# Substitutions in a minibinder against the thioesterase THEM4

The target was the bacterial acyl-coenzyme A thioesterase THEM4.

Target sequence: MLSKDSREIFQDYMPNNICFGCGKNTKNGLHIKSYWVDNFSECVWTPKNIHQGWPGIMNGGIIATIIDCHVMGTSMAYAYKHENRPLGSLPEYKYATGSMKIKYLKPTPNQTVLLRAKVLSYSEKKVYISCKVISKKTVTAIGEVIAFRVYDSSKKEKNLFQV

Starting binder sequence: QRKLTPLDKRILRELEEYVEKNAGKMSRDDAAFEFIEENQKKFAPLNAEERAAAGEEPDEPMSIVEFAERVQDALELVKEERRRRQ

Structure prediction before any mutation:
Amino acid sequence: MLSKDSREIFQDYMPNNICFGCGKNTKNGLHIKSYWVDNFSECVWTPKNIHQGWPGIMNGGIIATIIDCHVMGTSMAYAYKHENRPLGSLPEYKYATGSMKIKYLKPTPNQTVLLRAKVLSYSEKKVYISCKVISKKTVTAIGEVIAFRVYDSSKKEKNLFQV
Amino acid sequence: QRKLTPLDKRILRELEEYVEKNAGKMSRDDAAFEFIEENQKKFAPLNAEERAAAGEEPDEPMSIVEFAERVQDALELVKEERRRRQ
């Protein structure tokens, strides 16, 4: 509205993504949207009542889902940025979660959260990422994630995905 | 914001030595990644000693993602100290 943010949304460049968490067109999905802010990636996401665990408290599995999807989008976007290529350019990269450790520091109210992630280290195959879940001004959860590049469209190798 | 510790300084010195040793063979980013992979197990017990000296008893050893974050935090602290000294 006031801010017509022209920032590229990472998930707009995942055309065949049917993920529950980050698929742009997935019916009844979470439809998270991620973008760069300085040296962090951010996702602002607002839950619905169905996303509760205890009354008024966001479900821990929903928290895990939005962390996972935000970090996978960040891994993809960082790979393009690192190669000085625009999102959507070739070769196409896809990432999958290798491991994810979540520390649930405090209950997360079932209201709008900010996810803020930072790429900690990067190689051709692996990305180490941290992600904070922020409710208002309080960090309520932290994710420590290892992501793997599992698809590179420039290579003849068998694709792990059916796309 | 925390301050650099002797362990932070040792980590950064060894990182810089590794990066310089591999200059021309790989980028700084690639060298930093390899340093983290090869040295996490070396620094995990040193991290535990540092925490114990500060009165902390964490339940788990430092993970490789935690080590990567510690390296990044230490690098940022050095940049901030350099700016303060002008």
């Amino acid at each position: 509205m006031l801010s017509k943010d022209s920032r590229e949304i990472f998930q707009d460049y995942m055309p065949n993504n049917i993920c529950f968490g980050c698929g742009k067109n997935t019916k009844n999905g979470l439809h998270i949207k991620s973008y760069w802010v300085d040296n962090f990636s951010e996702c602002v996401w607002t839950p619905k009542n169905i996303h509760q665990g205890w009354p008024g408290i966001m479900n821990g599995g929903i928290i895990a889902t939005i962390i996972d999807c935000h970090v996978m989008g960040t891994s993809m976007a960082y790979a393009y940025k690192h190669e000085n290529r625009p999102l959507g350019s070739l070769p196409e990269y896809k990432y999958a979660t290798g491991s994810m450790k979540i520390k649930y520091l405090k209950p997360t109210p079932n209201q709008t959260v900010l996810l803020r992630a930072k790429v900690l280290s990067y190689s051709e195959k692996k990305v180490y990422i941290s992600c904070k879940v922020i409710s208002k001004k309080t960090v309520t959860a932290i994710g420590e994630v290892i992501a793997f590049r599992v698809y590179d469209s420039s290579k003849k190798e068998k694709n792990l995905f059916q796309v | 914001q925390r301050k650099l510790t002797p362990l932070d300084k040792r980590i950064l010195r060894e990182l810089e030595e590794y990066v310089e040793k591999n200059a021309g063979k790989m980028s700084r980013d690639d060298a930093a990644f390899e340093f983290i992979e090869e040295n996490q197990k070396k620094f995990a017990p040193l991290n535990a000693e540092e925490r114990a000296a500060a009165g902390e008893e964490p339940d788990e050893p430092m993970s490789i993602v935690e080590f990567a974050e510690r390296v990044q935090d230490a690098l940022e602290l050095v940049k901030e100290e350099r700016r303060r000294r002008q």

All structures and effects on binding described here were predicted by computation, and none was measured experimentally.

## F33M

Replacing F33 in binder helix 2 with methionine increased predicted affinity, and this mutant became the current lead. Both side chains lay against target S121, Y122, S123, K126 and Y128, so the flexible methionine may simply have fitted that surface better than a rigid ring. Nearby, binder D29 exchanged its packing against target H82 for a hydrogen bond.

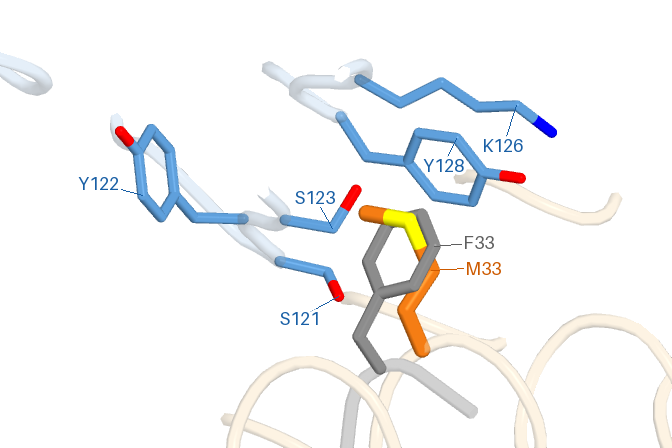
F33M with target S121, Y122, S123, K126 and Y128, showing the old side chain in gray, the new one in orange and target residues in blue. In every panel, a dashed line is a polar contact in that particular model; a bond that most other predictions lack is treated as absent in the text.

## D29H

Predicted affinity decreased sharply with D29H, also in helix 2. The aspartate had hydrogen-bonded to H82 on a target helix. The mutant could not be placed reliably on the target, leaving the histidine's contacts unknown.

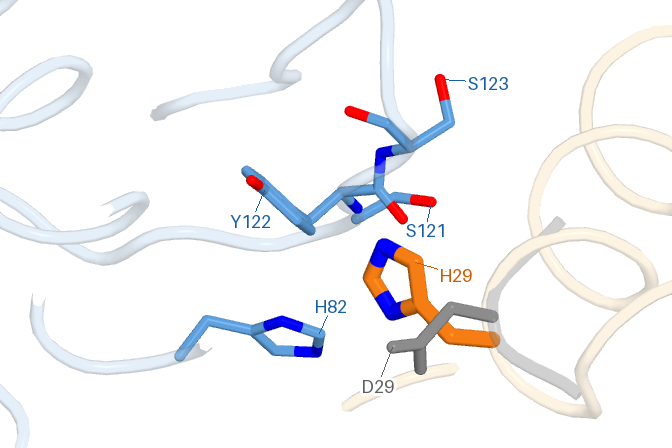
D29H, overlaid on the earlier design's pose, with target H82, S121, Y122 and S123.

## D29Q

Glutamine at the same position decreased predicted affinity. It kept a hydrogen bond to target H82, and binder Q72 gained contact with target L120. Hydrogen bonding alone was apparently not enough, which suggested that aspartate's charge or shorter reach mattered.

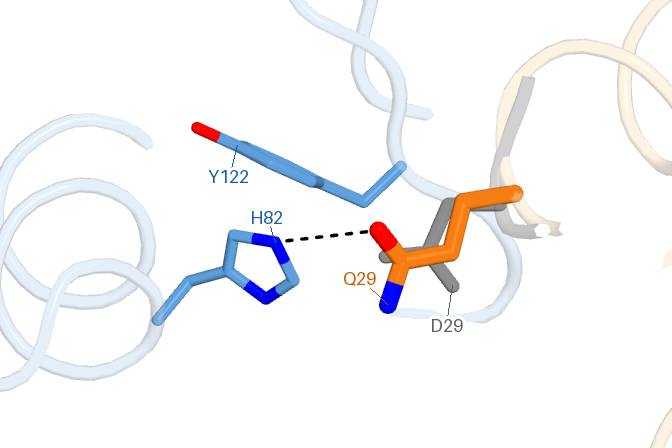
D29Q beside target H82 and Y122.

## D29L

The D29L mutant showed a large decrease in predicted affinity. No dependable bound arrangement emerged, but a leucine side chain could supply neither the hydrogen bond to target H82 nor a negative charge. The current lead kept D29.

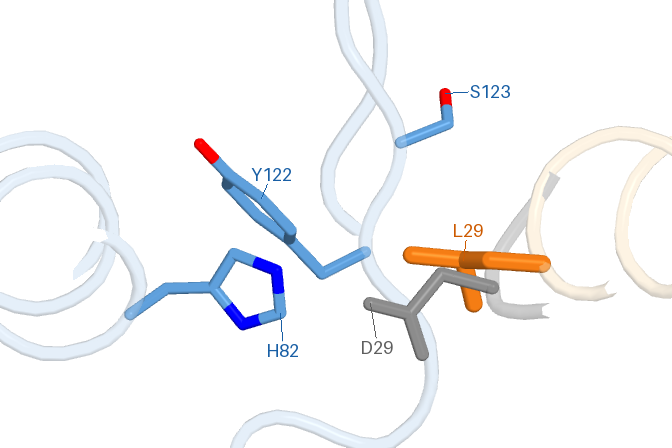
D29L with target H82, Y122 and S123.

## S63H

In the binder loop preceding helix 3, S63H decreased predicted affinity. Serine had formed a hydrogen bond with target E144, whereas histidine rested against target K101. The new contact probably failed to compensate for losing a small hydroxyl donor beside the carboxylate.

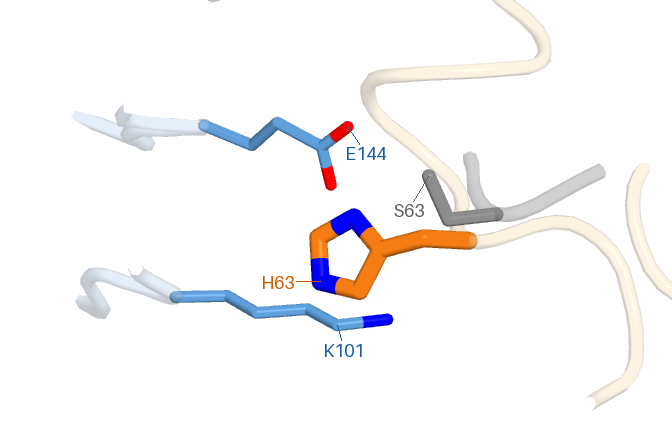
S63H near target K101 and E144.

## E66Q

Predicted affinity increased when E66 in binder helix 3 became glutamine, and the substitution joined F33M in the current lead. Glutamate had formed a salt bridge with target K103 but also sat near the negative charge of target E144. Glutamine gave up the bridge and hydrogen-bonded to E144, plausibly relieving repulsion. Binder Q72 also gained contact with target L120 and hydrogen bonds to target K118 and the V119 backbone, so the benefit may not have been wholly local.

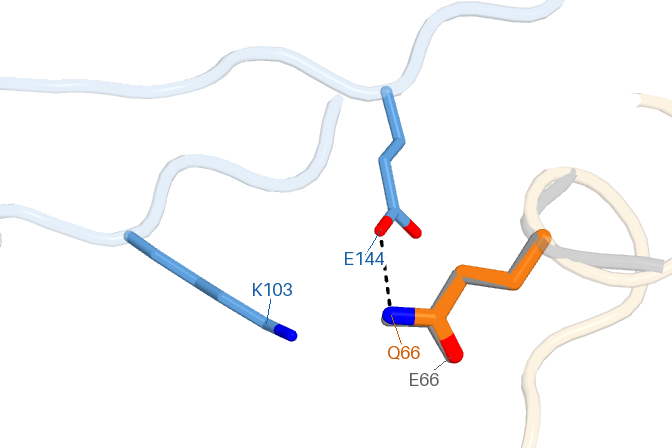
E66Q with target K103 and E144.

## I36T

The helix 2 substitution I36T decreased predicted affinity. Isoleucine had only grazed target S121, and threonine made no lasting contact with the target. So small a difference explained little, although the smaller, more polar residue may have supported the binder's helix less well.

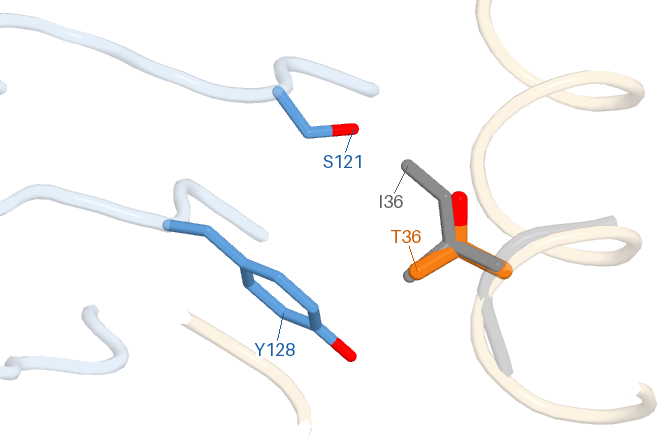
I36T near target S121 and Y128.

## V65K

Introducing lysine at V65 in helix 3 greatly decreased predicted affinity. Valine had rested against target E144, and the mutant's placement on the target was uncertain. Despite the prospect of pairing with that glutamate, a long, charged side chain may have been hard to accommodate in a space occupied by a compact hydrophobic one.

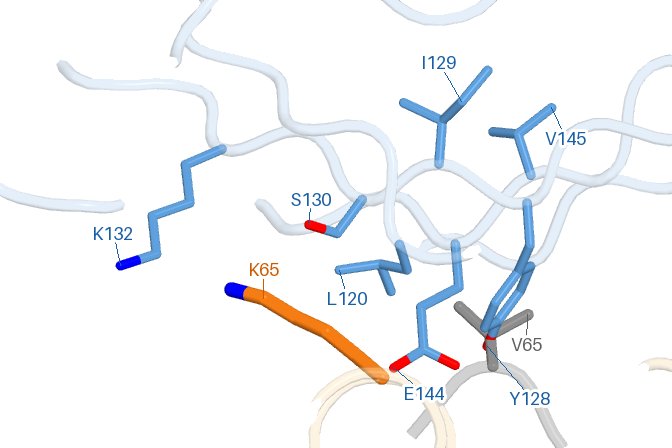
V65K with target L120, Y128, I129, S130, K132, E144 and V145.

## M33L

A steep decrease in predicted affinity followed M33L in helix 2. Leucine still touched target S121, Y122, S123 and K126 but lost Y128. Its shorter, branched side chain was perhaps unable to span the patch as methionine had.

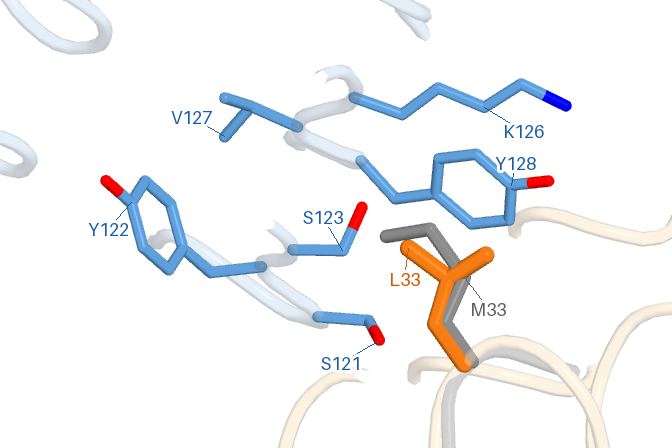
M33L with target S121, Y122, S123, K126, V127 and Y128.

## Q72H

The Q72H mutant, altered in helix 3, had increased predicted affinity and became the current lead. Glutamine's hydrogen bonds to target K118 and the V119 backbone disappeared, while histidine lay against K118 and L120. New packing also appeared between binder V65 and target I146, binder A68 and target L120, and binder E69 and target K118. Closer seating of the helix on the target's strands may have outweighed the lost bonds.

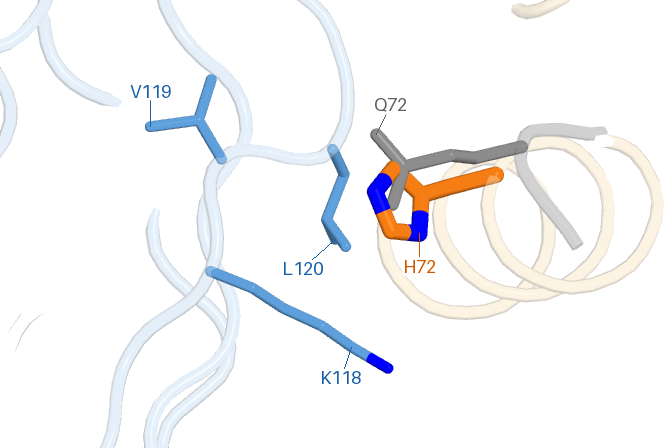
Q72H beside target K118, V119 and L120.

## H72F

Exchanging that histidine for phenylalanine decreased predicted affinity. Both rings contacted target K118 and L120, so the contacts did not account for the difference. One possibility was that a smaller, polar ring better suited a site next to the lysine's charge.

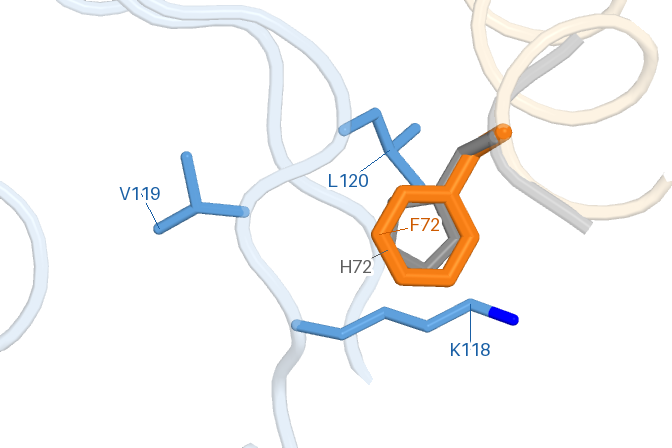
H72F beside target K118, V119 and L120.

## M33Y

With tyrosine in place of M33 in helix 2, predicted affinity decreased markedly. The ring retained target Y122, S123, K126 and Y128 but no longer met S121. Like leucine, it covered only part of the patch. Because phenylalanine had covered all of it and still trailed methionine, shape probably mattered as well as coverage.

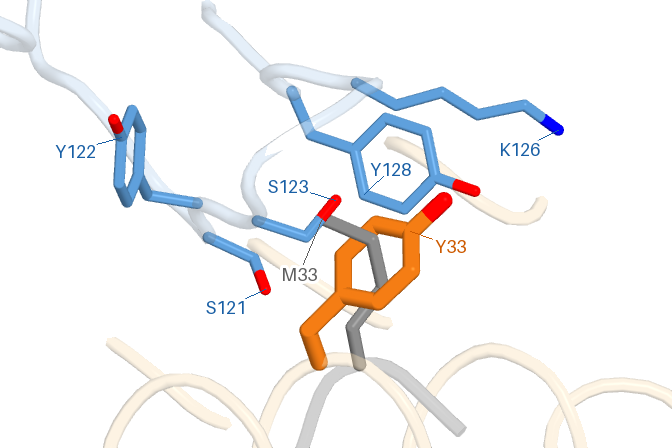
M33Y with target S121, Y122, S123, K126 and Y128.

## E69L

E69L in helix 3 decreased predicted affinity. Glutamate had lain against target K118 and L120, forming a salt bridge with K118 and a hydrogen bond with target S130. Leucine preserved only the L120 contact, suggesting that the carboxylate was worth more here than added hydrophobic surface.

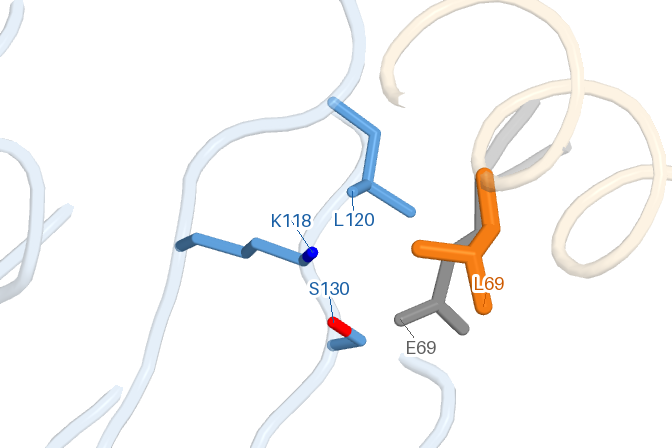
E69L with target K118, L120 and S130.

## E60D

Shortening the binder loop residue E60 to aspartate left predicted affinity essentially unchanged, and the current lead kept glutamate. The salt bridge to target K101 was lost with no stable contact replacing it, which implied that this ion pair contributed little.

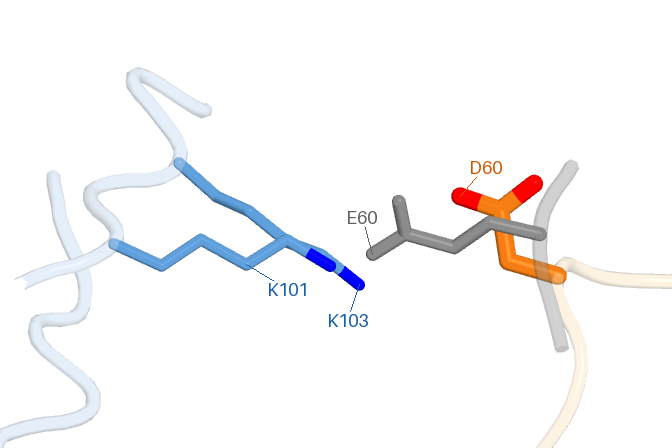
E60D near target K101 and K103.

## K21E

Predicted affinity stayed about the same after K21E in helix 1, and the substitution was not carried forward. Neither side chain engaged the target persistently, consistent with the tolerance of a charge reversal.

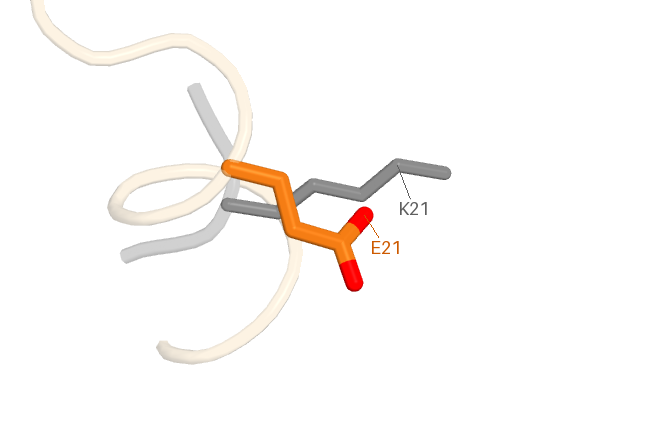
K21E, with no target residue close enough to be drawn.

## D73Y

Placing tyrosine at D73 in helix 3 produced a large decrease in predicted affinity. Aspartate's salt bridge with target K118 gave way to a glancing contact. Binder E69 also lost its salt bridge and packing with K118, and binder A68 lost contact with target L120. The bulky ring thus seemed to disturb the neighbouring interface as well as removing a charge.

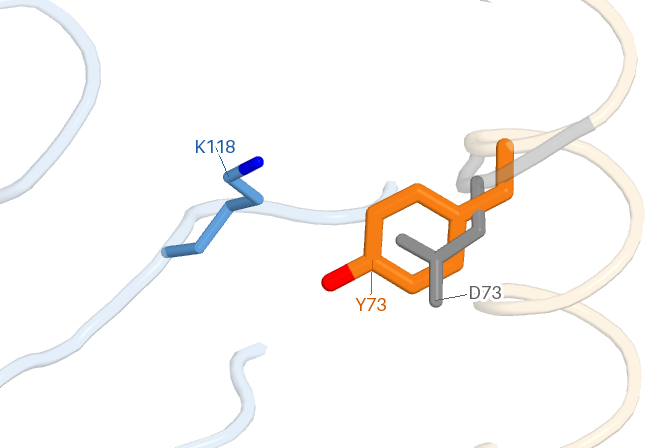
D73Y beside target K118.

## I64L

The helix 3 substitution I64L made no appreciable difference to predicted affinity, so isoleucine was retained. Both isomers rested against target Y128, whose ring appeared to accept either branching pattern.

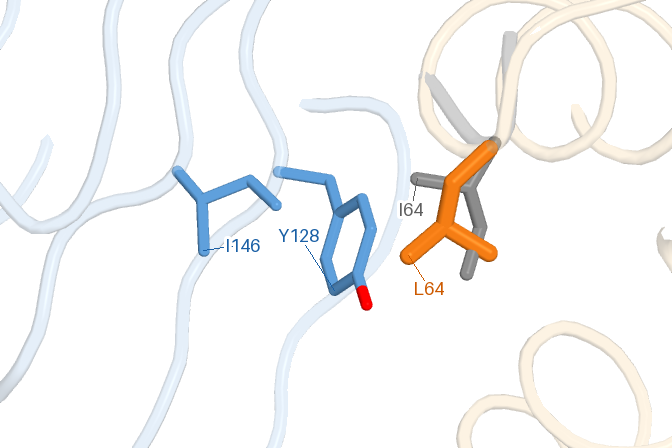
I64L with target Y128 and I146.

## Q66E

Returning Q66 in helix 3 to glutamate left predicted affinity about level, and glutamine stayed in the current lead. The salt bridge to target K103 reappeared, while the hydrogen bond to target E144 was replaced by a close approach of like charges. These effects may have balanced. Glutamine's earlier advantage was not reproduced with H72 present, so it may have depended on the surrounding sequence.

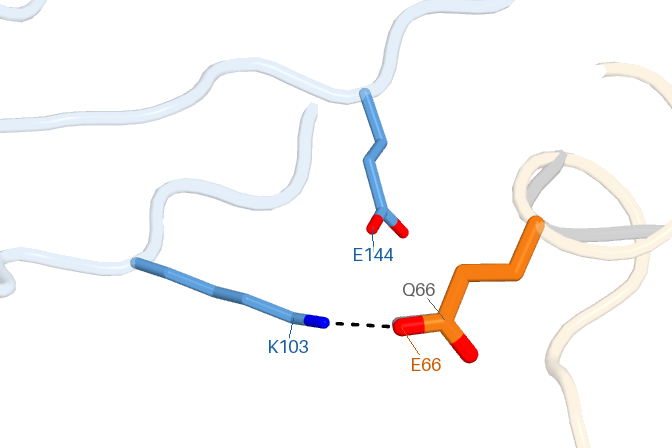
Q66E with target K103 and E144.

## The final design and what the predictions favored

The best design combined F33M, E66Q and Q72H, and its predicted affinity was greatly increased over that of the starting binder.

Final binder sequence: QRKLTPLDKRILRELEEYVEKNAGKMSRDDAAMEFIEENQKKFAPLNAEERAAAGEEPDEPMSIVQFAERVHDALELVKEERRRRQ

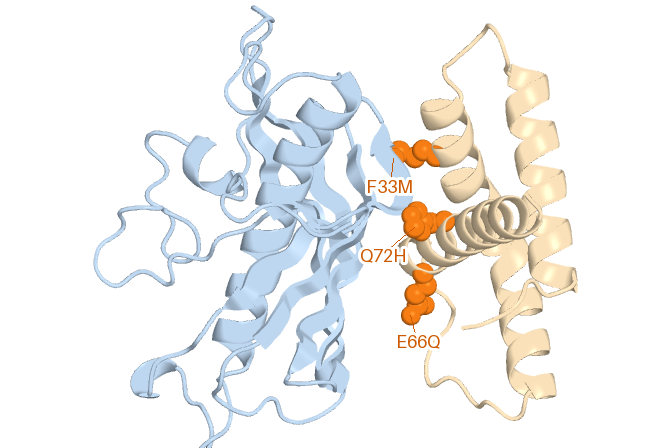
The whole final complex, with the target in pale blue, the binder in pale orange and side chains that differ from the start as orange spheres.

The confidently modelled interface rested on binder helices 2 and 3. In helix 2, the predictions favored aspartate at position 29 for target H82, and flexible methionine at 33 across target S121, Y122, S123, K126 and Y128. Isoleucine was preferred to threonine at 36. Binder E37 paired with target K126 and hydrogen-bonded to Y128, but was never varied.

Along helix 3, the nonpolar binder residues I64, V65 and A68 covered target L120, Y128 and I146, with leucine equally acceptable at 64. Around target K118, the predictions favored acidic residues at binder positions 69 and 73 and histidine at 72. Near target E144, they favored serine at binder position 63 and, less firmly, glutamine at 66. Binder positions 21 and 60 tolerated the substitutions tried.

The changes most strongly disfavored by the predictions were histidine or leucine at binder position 29, leucine or tyrosine at 33, lysine at 65 and tyrosine at 73.